Nanobody design against a bacterial ABM domain-containing protein

Target sequence: MHARATFTQVQPDKLDEAIRIYHDSIVPAAKQQRGFKNLLLLTDRTSGKCITISTWETEADLKANEDSGYYKQQLDKLAPYLSGSATRDIYEVSEAVMAMQ

Starting nanobody: QVQLVESGGGLVQAGGSLRLSCVVSGSTDDTLVSGWYRQAPGKQRELVAAISSGGYIAYVDSVKGRFTISKDNAKKTVYLQMNSLKPEDTADYFCNLLLYGDTFTEVWGQGTQVTVSS

Predicted complex (target, then binder):
């Protein structure tokens, strides 16, 4: 299982708009992608810093997803609300635990 | 190497119009978003308008309905049409690109001055 971590800066006064784009468009689209497992969107409302972590069944699924242009297409939806730099990193998921409530 | 050159600034009476142009030299294939920012004396630089490569658009609330961002891909030019100008729109206006890639890269122009007289 592999993960893509996207680090973005969103204008703080546009953060709710960005979250709505995730809920209404990005998350539904991700659920249709081959090998998609999970998505976490982390936000800091004071700074506008955001982290998106998506997980994929295999490294090959993640690579095919990037090569298809899917990832760039999702970033395009957010792009007008971004300020400053953004980064993307790929990780192997070495440990994953979901605590039951 | 991507470079940006702004033009179209100047002095205009309140209620008037200006069109700013940002000509991009170099490759535009990796452009994720193009934007116009402004900075008034003693103020921080603020986003005015942005347009993504796929055509998604955002404006700061104070310019909605008055300003329009657009692009011409054949001319490698980003436009800001500014209508119903107010004295509070007086600022240096800067073009900006965010380039998509393994590393995201931000490119700035030198700016063009807009002065709105009452």
């Amino acid at each position: 299982m592999h993960a893509r971590a996207t680090f973005t800066q969103v204008q703080p006064d546009k953060l709710d708009e960005a979250i709505r784009i995730y809920h209404d468009s990005i998350v539904p689209a991700a659920k249709q992608q081959r090998g998609f497992k999970n998505l976490l969107l982390l936000t800091d409302r004071t700074s506008g810093k955001c982290i998106t972590i998506s997980t994929w069944e295999t490294e090959a699924d993640l690579k095919a997803n990037e090569d298809s242009g899917y990832y760039k297409q999702q970033l395009d939806k957010l792009a007008p609300y971004l300020s400053g730099s953004a980064t993307r990193d790929i990780y192997e998921v070495s440990e994953a635990v979901m605590a039951m409530q | 190497q991507v470079q940006l050159v702004e033009s179209g600034g100047g002095l205009v009476q309140a209620g008037g119009s200006l069109r700013l142009s940002c000509v991009v030299s170099g490759s535009t294939d990796d452009t994720l978003v193009s934007g116009w920012y402004r900075q008034a004396p003693g103020k921080q630089r603020e986003l005015v308008a942005a347009i993504s490569s796929g055509g998604y658009i955002a404006y700061v609330d104070s310019v909605k309905g008055r300003f329009t961002i657009s692009k011409d891909n054949a001319k490698k030019t980003v436009y800001l049409q500014m209508n119903s100008l107010k004295p509070e729109d007086t600022a240096d206006y800067f073009c900006n690109l965010l380039l998509y890639g393994d590393t995201f890269t931000e490119v700035w122009g030198q700016g063009t001055q807009v002065t709105v007289s009452s």

The site covers a helical stretch of the target from Tyr71 to Tyr81, the following loop, the strand from Ala86 to Arg88, and a patch around Gln11 and Lys14. Numbering is sequential along each chain, with no antibody scheme. All structures and all gains or losses in binding are computed, and none has been checked by experiment. Each round makes two swaps in the best design so far, called the template, so the outcome belongs to the pair.

Round 1, L32M/S52Y, gives a much poorer predicted binder. In the template, CDR1 Leu32 rests on target Leu75 and Ala79, while CDR2 Ser52 hydrogen-bonds to target Asp76 beside Pro80. The variant has no reliable pose, but a tyrosine ring may be too large for the serine's place against the helix.

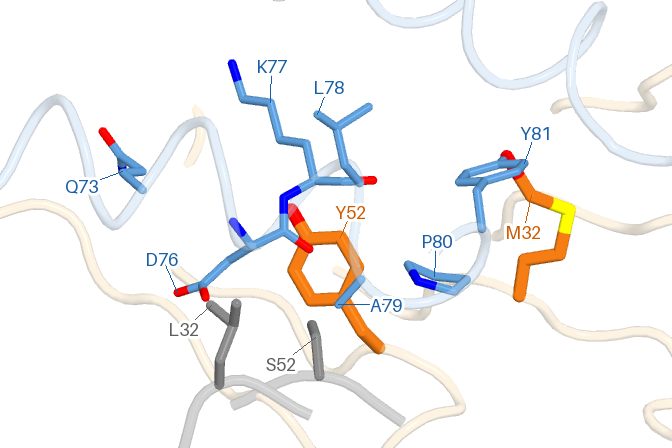
L32M/S52Y near target Asp76, Ala79 and Pro80, with old side chains gray, new ones orange and target residues blue. Only one of the repeated predictions is pictured each time, with dashes for its possible hydrogen bonds; the description keeps to bonds found in a majority of the models.

In round 2, A50M/L98W is expected to be a far weaker binder. CDR2 Ala50 lies against target Pro80, and CDR3 Leu98 only grazes target Leu82 and Gly84. Both swaps add bulk, so crowding is plausible, though the variant cannot be placed with confidence.

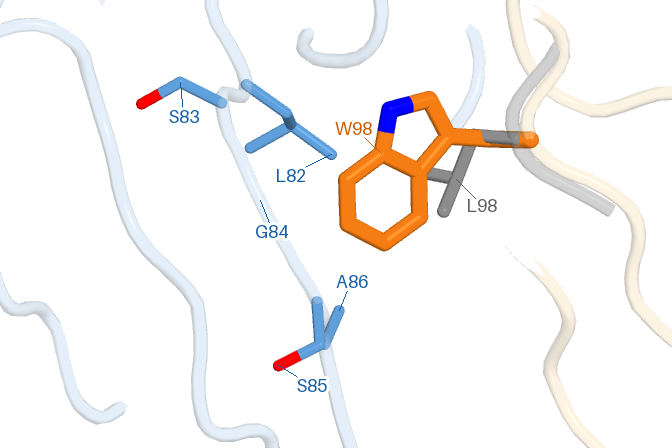
L98W laid onto the template's pose, beside target Leu82 to Ala86.

A58Y/L98K, in round 3, is a poorer predicted binder. It replaces the CDR2 methyl that meets target Pro80 and Tyr81 with a ring, and brings a charge toward the uncharged target loop. Either could be unwelcome, but the pose is too uncertain to say.

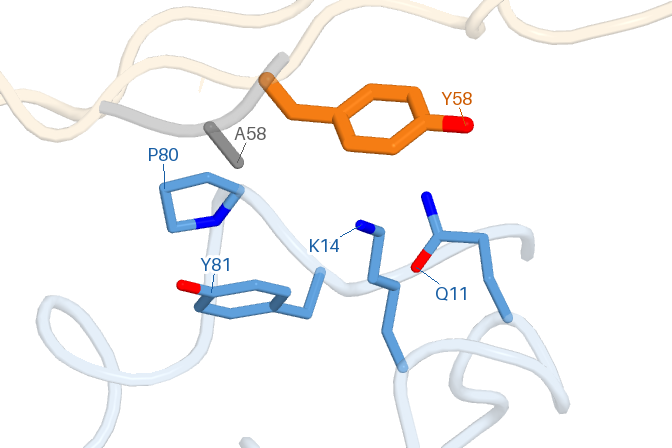
A58Y with target Gln11, Lys14, Pro80 and Tyr81.

Round 4 tries S52T/A58W, a much poorer predicted binder, again without a dependable pose. Threonine keeps the hydroxyl that Ser52 offers target Asp76 but adds a methyl, and tryptophan is far larger than Ala58. Room around target Pro80, which both original residues touch, may be scarce.

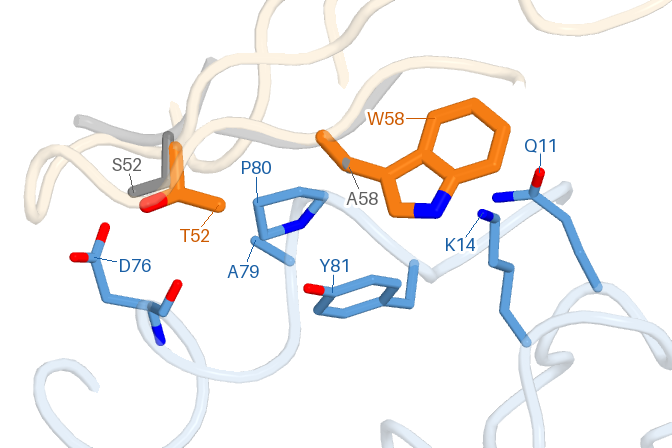
S52T/A58W laid onto the template's pose, near target Asp76, Pro80 and Tyr81.

With G54P/F104H, round 5 yields what is expected to be a far weaker binder. The backbone of CDR2 Gly54 hydrogen-bonds to target Asp76, and proline has no amide hydrogen to donate. Histidine is more polar than CDR3 Phe104, which covers target Leu75, Ala86 and Thr87. No trustworthy pose is available to test either explanation.

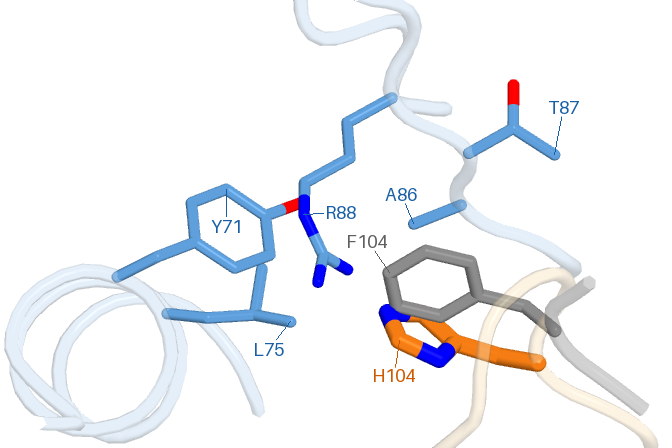
F104H among target Leu75, Ala86 and Thr87.

Round 6, V33A/S53E, produces a better predicted binder and becomes the template. CDR1 Ala33 still touches target Ala79, as valine did. CDR2 Glu53 keeps the backbone hydrogen bond to target Asp76 but gives up serine's side-chain bond. Elsewhere, binder Phe104 gains a backbone-to-backbone hydrogen bond with target Ala86. The nanobody may be seated better, since the local contacts do not explain the gain.

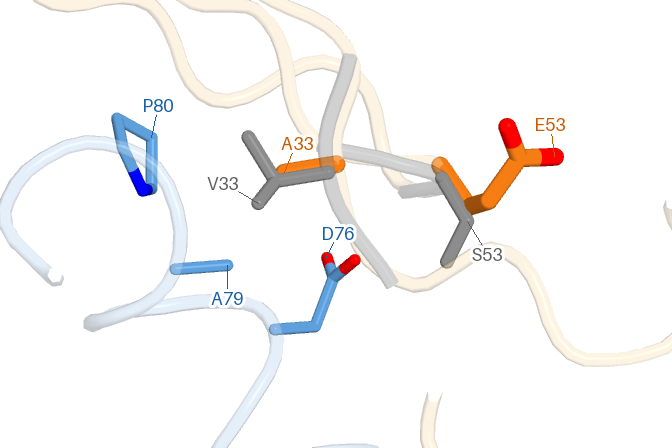
V33A/S53E facing target Asp76, Ala79 and Pro80.

L32G/Y56L makes round 7 a much poorer predicted binder, with no convincing pose. Glycine removes the CDR1 side chain that lay on the target helix, and leucine replaces the CDR2 ring that spanned target Asp76, Lys77 and Pro80. Lost packing is a likely cause.

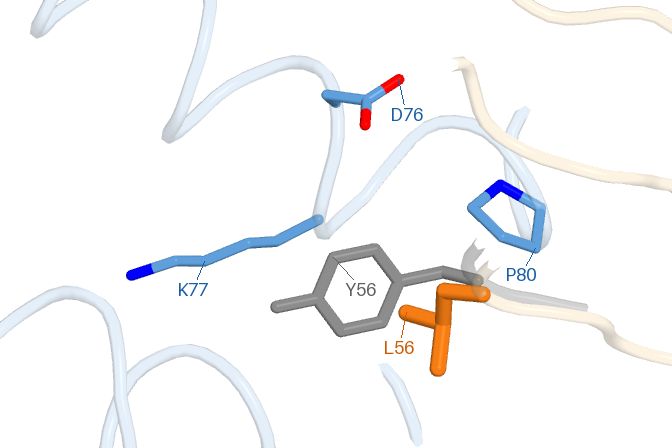
Y56L beside target Asp76, Lys77 and Pro80.

In round 8, G54S/T103N is a comparable predicted binder, and the template stays. Ser54 adds a side-chain hydrogen bond to target Asp76 while keeping the backbone one. In CDR3, Thr103 packed against target Thr87, whereas asparagine only brushes it and Ala86. A gain and a loss may cancel.

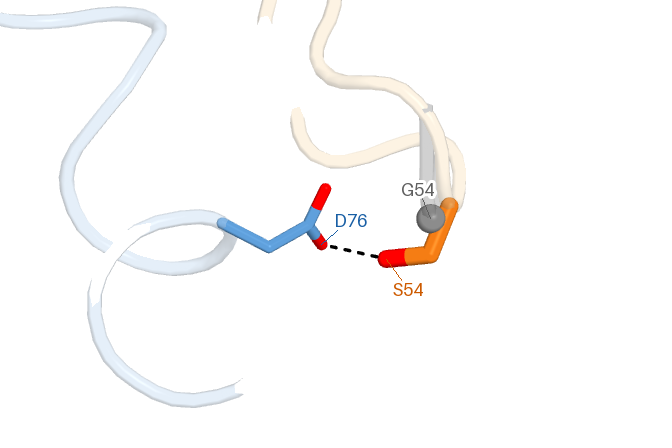
G54S next to target Asp76.

Round 9 brings L98Y/F104M, expected to be a stronger binder, and both swaps are carried forward. Leu98 touched only target Leu82; tyrosine also reaches Ser83 and hydrogen-bonds to the backbone of Gly84. Met104 retains the contacts with target Leu75 and Ala86, backbone bond included, and adds Thr87. Framework Tyr37 gains a hydrogen bond to target Gln11. Tyrosine seems suited to a loop offering both nonpolar surface and exposed backbone.

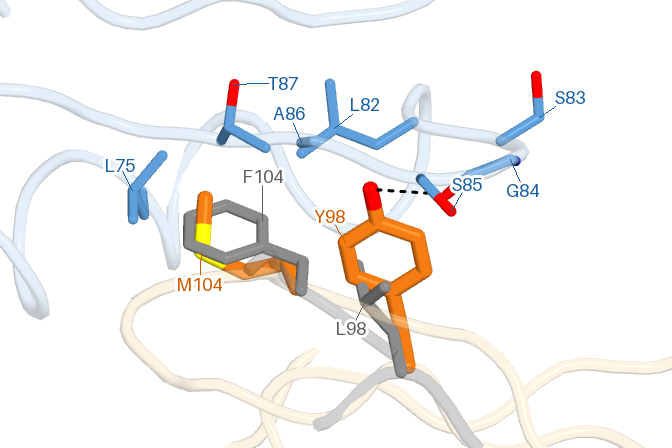
L98Y/F104M along target Leu75 and Leu82 to Thr87.

T103V/M104L, round 10, is a poorer predicted binder. Val103 meets target Thr87 as threonine did, but Leu104 loses that residue while holding Leu75 and Ala86. The bond from binder Tyr37 to target Gln11 also goes. Branched leucine may follow this surface less well than flexible methionine.

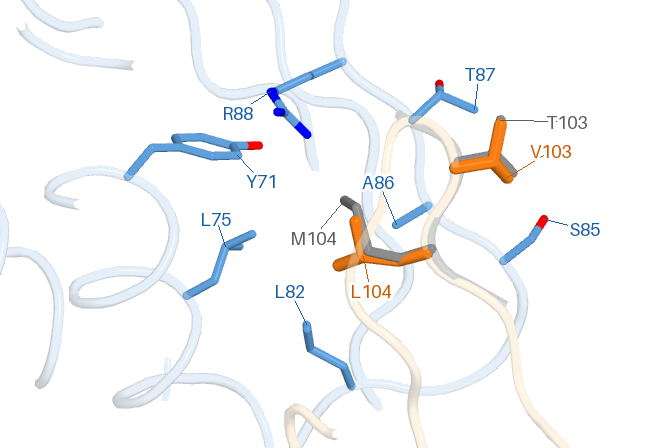
T103V/M104L near target Leu75, Ala86 and Thr87.

Round 11, Y59L/Y100E, is expected to be a much weaker binder. CDR2 Tyr59 made a backbone hydrogen bond to target Lys14, which leucine scarcely reaches. CDR3 Glu100 forms a salt bridge with target Lys72, but the tyrosine's packing on Tyr71, Lys72 and Leu75 is gone, and binder residues 103 and 104 leave target Thr87. An exposed ion pair probably cannot repay these losses.

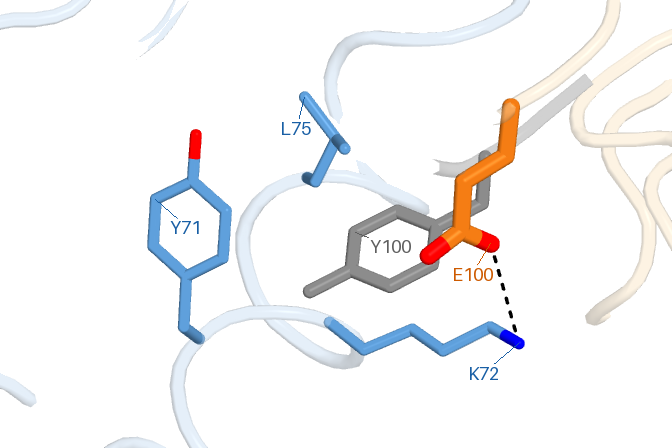
Y100E with target Tyr71, Lys72 and Leu75.

In round 12, Y98L/M104W is a poorer predicted binder. Leu98 keeps target Leu82 but loses Ser83 and the bond to Gly84. Trp104 newly reaches target Thr8 and Leu82, yet both it and binder Thr103 are off target Thr87. The larger ring apparently does not make up for what is lost.

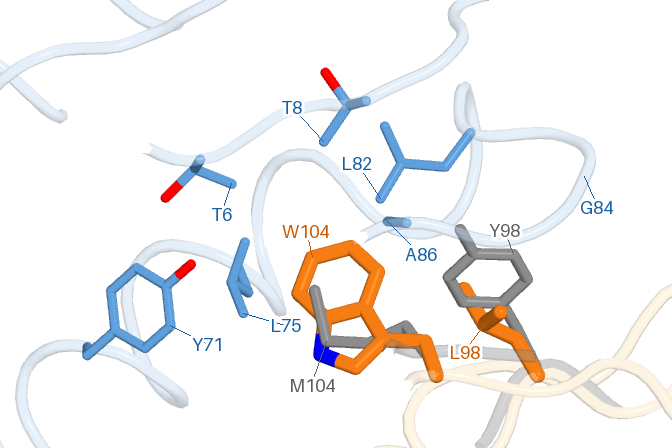
Y98L/M104W near target Thr8, Leu75, Leu82, Gly84 and Ala86.

G54S/T103I gives a better predicted binder in round 13 and takes over as the template. Ser54 again adds its hydroxyl bond to target Asp76, and Ile103, unlike the earlier asparagine, stays packed on target Thr87. Binder Tyr100 and the Gly101 backbone gain hydrogen bonds to target Arg88, although binder Leu32 leaves target Ala79 and Tyr56 leaves target Pro80. The contrast with round 8 suggests that position 103 matters, but the template has also changed since then.

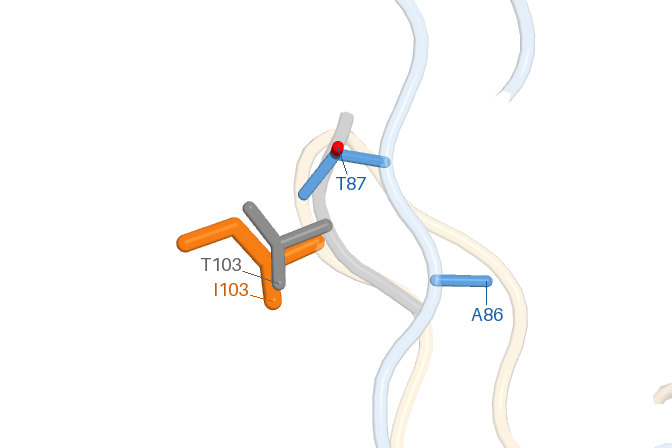
T103I against target Ala86 and Thr87.

Round 14 tests A58V/E106S, a far poorer predicted binder. Val58 touches target Tyr81 just as alanine did. CDR3 Glu106 lay on target Ser83 and hydrogen-bonded to the Gly84 backbone, while serine makes no lasting contact, probably being too short. Binder Tyr59 also loses its bond to target Lys14, and Tyr98 its contact with target Ser83.

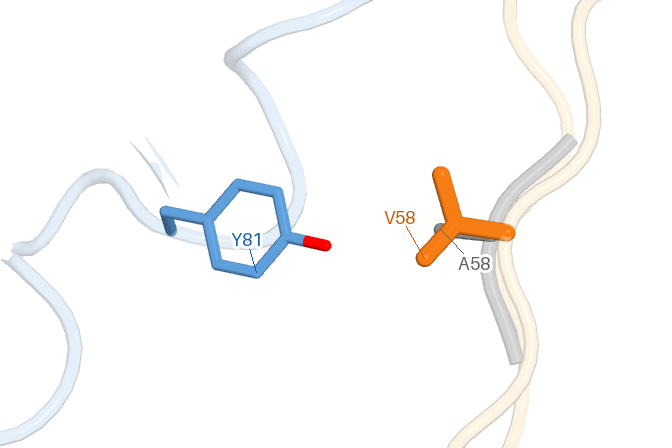
A58V beside target Tyr81, with the template laid onto the new pose.

For G101L/E106D, round 15, the expectation is a much weaker binder, and its pose is uncertain. Leucine may restrict the CDR3 backbone where Gly101 bonds to target Arg88. Aspartate keeps the charge of Glu106 but may fall short of target Gly84.

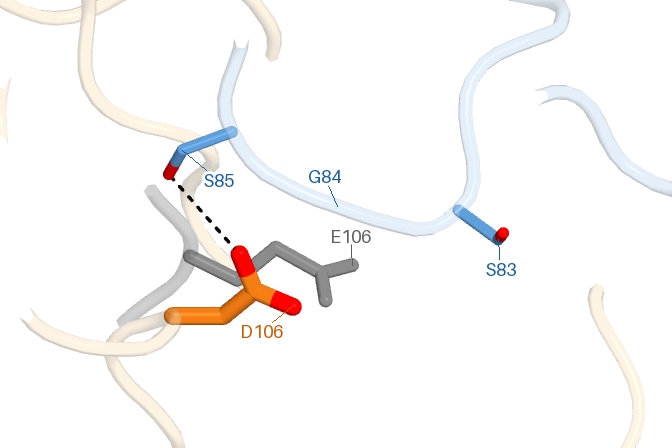
E106D near target Ser83, Gly84 and Ser85.

Round 16, Y59R/E106H, is expected to be a stronger binder and is adopted as the template. Arg59 preserves the backbone bond to target Lys14. His106 stays on target Ser83 and bonds to the backbone of Leu82 in place of Gly84, so an acid seems unnecessary here. Binder Leu32, Ala33 and Tyr56 gain packing on target Ala79, Pro80 and Ile21 respectively, while Tyr98 leaves target Ser83. The benefit may come from this wider adjustment.

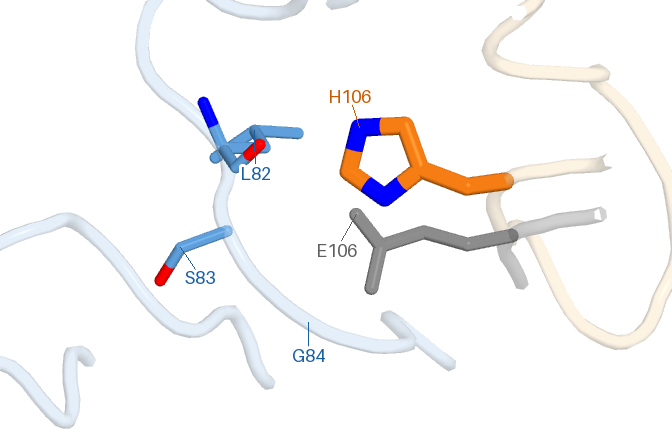
E106H with target Leu82, Ser83 and Gly84.

Y98F/G101Y, in round 17, is a much poorer predicted binder. Phe98 still covers target Leu82 but lacks the hydroxyl, and the bonds to the target backbone at Gly84 and Ala86 disappear. Tyr101 loses glycine's bond to target Arg88. Binder His106 picks up target Gly84, but CDR1 loosens, with Asp29 losing a backbone bond to target Lys72 and Leu32 leaving target Asp76 and Ala79.

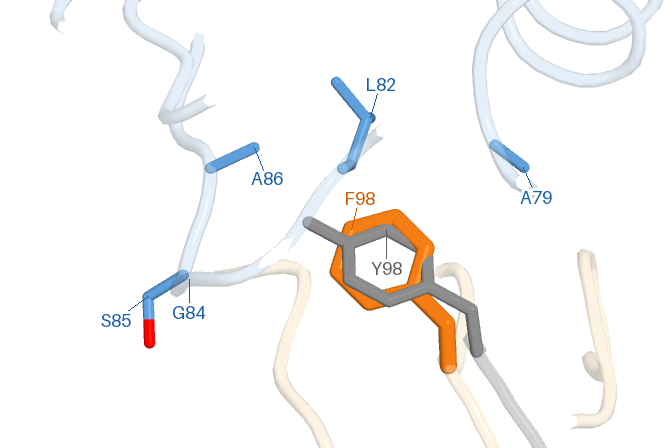
Y98F beside target Leu82, Gly84 and Ala86.

In round 18, Y98T/T105S is expected to be a far weaker binder. Thr98 keeps none of tyrosine's contacts, suggesting that a hydroxyl needs the ring's reach. CDR3 Ser105 loses threonine's packing and hydrogen bond on target Ser85. Binder Leu32 and Met104 gain some packing, but the bonds from Asp29 to target Lys72 and from Tyr100 to target Arg88 are lost.

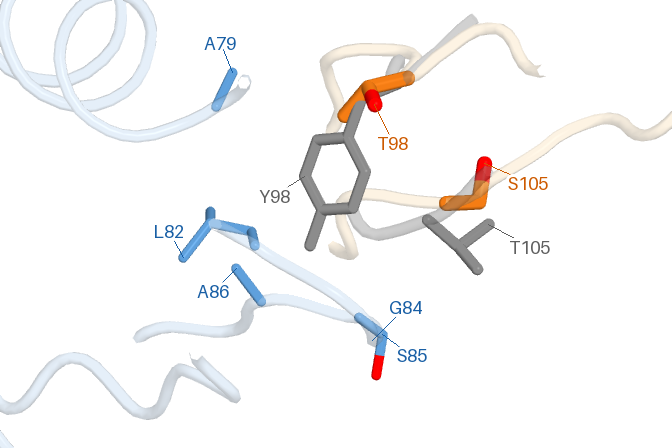
Y98T/T105S facing target Leu82, Gly84, Ser85 and Ala86.

The best design is the round 16 template, V33A/S53E/G54S/Y59R/L98Y/T103I/F104M/E106H. It is a far better predicted binder than the start, with a confidently modelled interface.

Final nanobody: QVQLVESGGGLVQAGGSLRLSCVVSGSTDDTLASGWYRQAPGKQRELVAAISESGYIARVDSVKGRFTISKDNAKKTVYLQMNSLKPEDTADYFCNLYLYGDIMTHVWGQGTQVTVSS

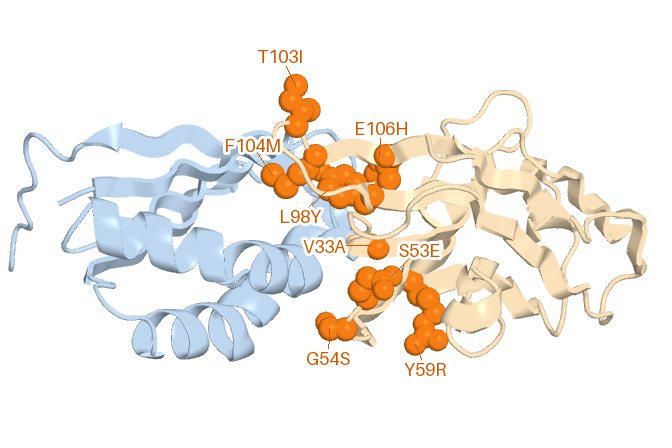
The final complex, with the target pale blue, the binder pale orange and side chains that differ from the start as orange spheres.

On the target helix, the predictions favor small binder residues at 33, 50 and 58 around Ala79, Pro80 and Tyr81, and serines at 52 and 54 to hydrogen-bond with target Asp76. Binder Leu32, Tyr56 and Tyr100 supply broader packing, and the backbone at 59 holds target Lys14.

Along the target's loop and strand, they favor a CDR3 with Tyr98 and His106 reaching exposed backbone, Thr105 on target Ser85, and nonpolar Ile103 and flexible Met104 on target Thr87. Met104 also covers target Leu75 and pairs its backbone with Ala86, while binder Gly101 bonds to target Arg88.

The predictions count against added bulk at binder positions 50, 52, 58 and 101, proline at 54, short side chains at 98 and 106, and trading the ring at 100 for a charge. Since every swap was tested with a partner, these preferences for single positions remain inferences.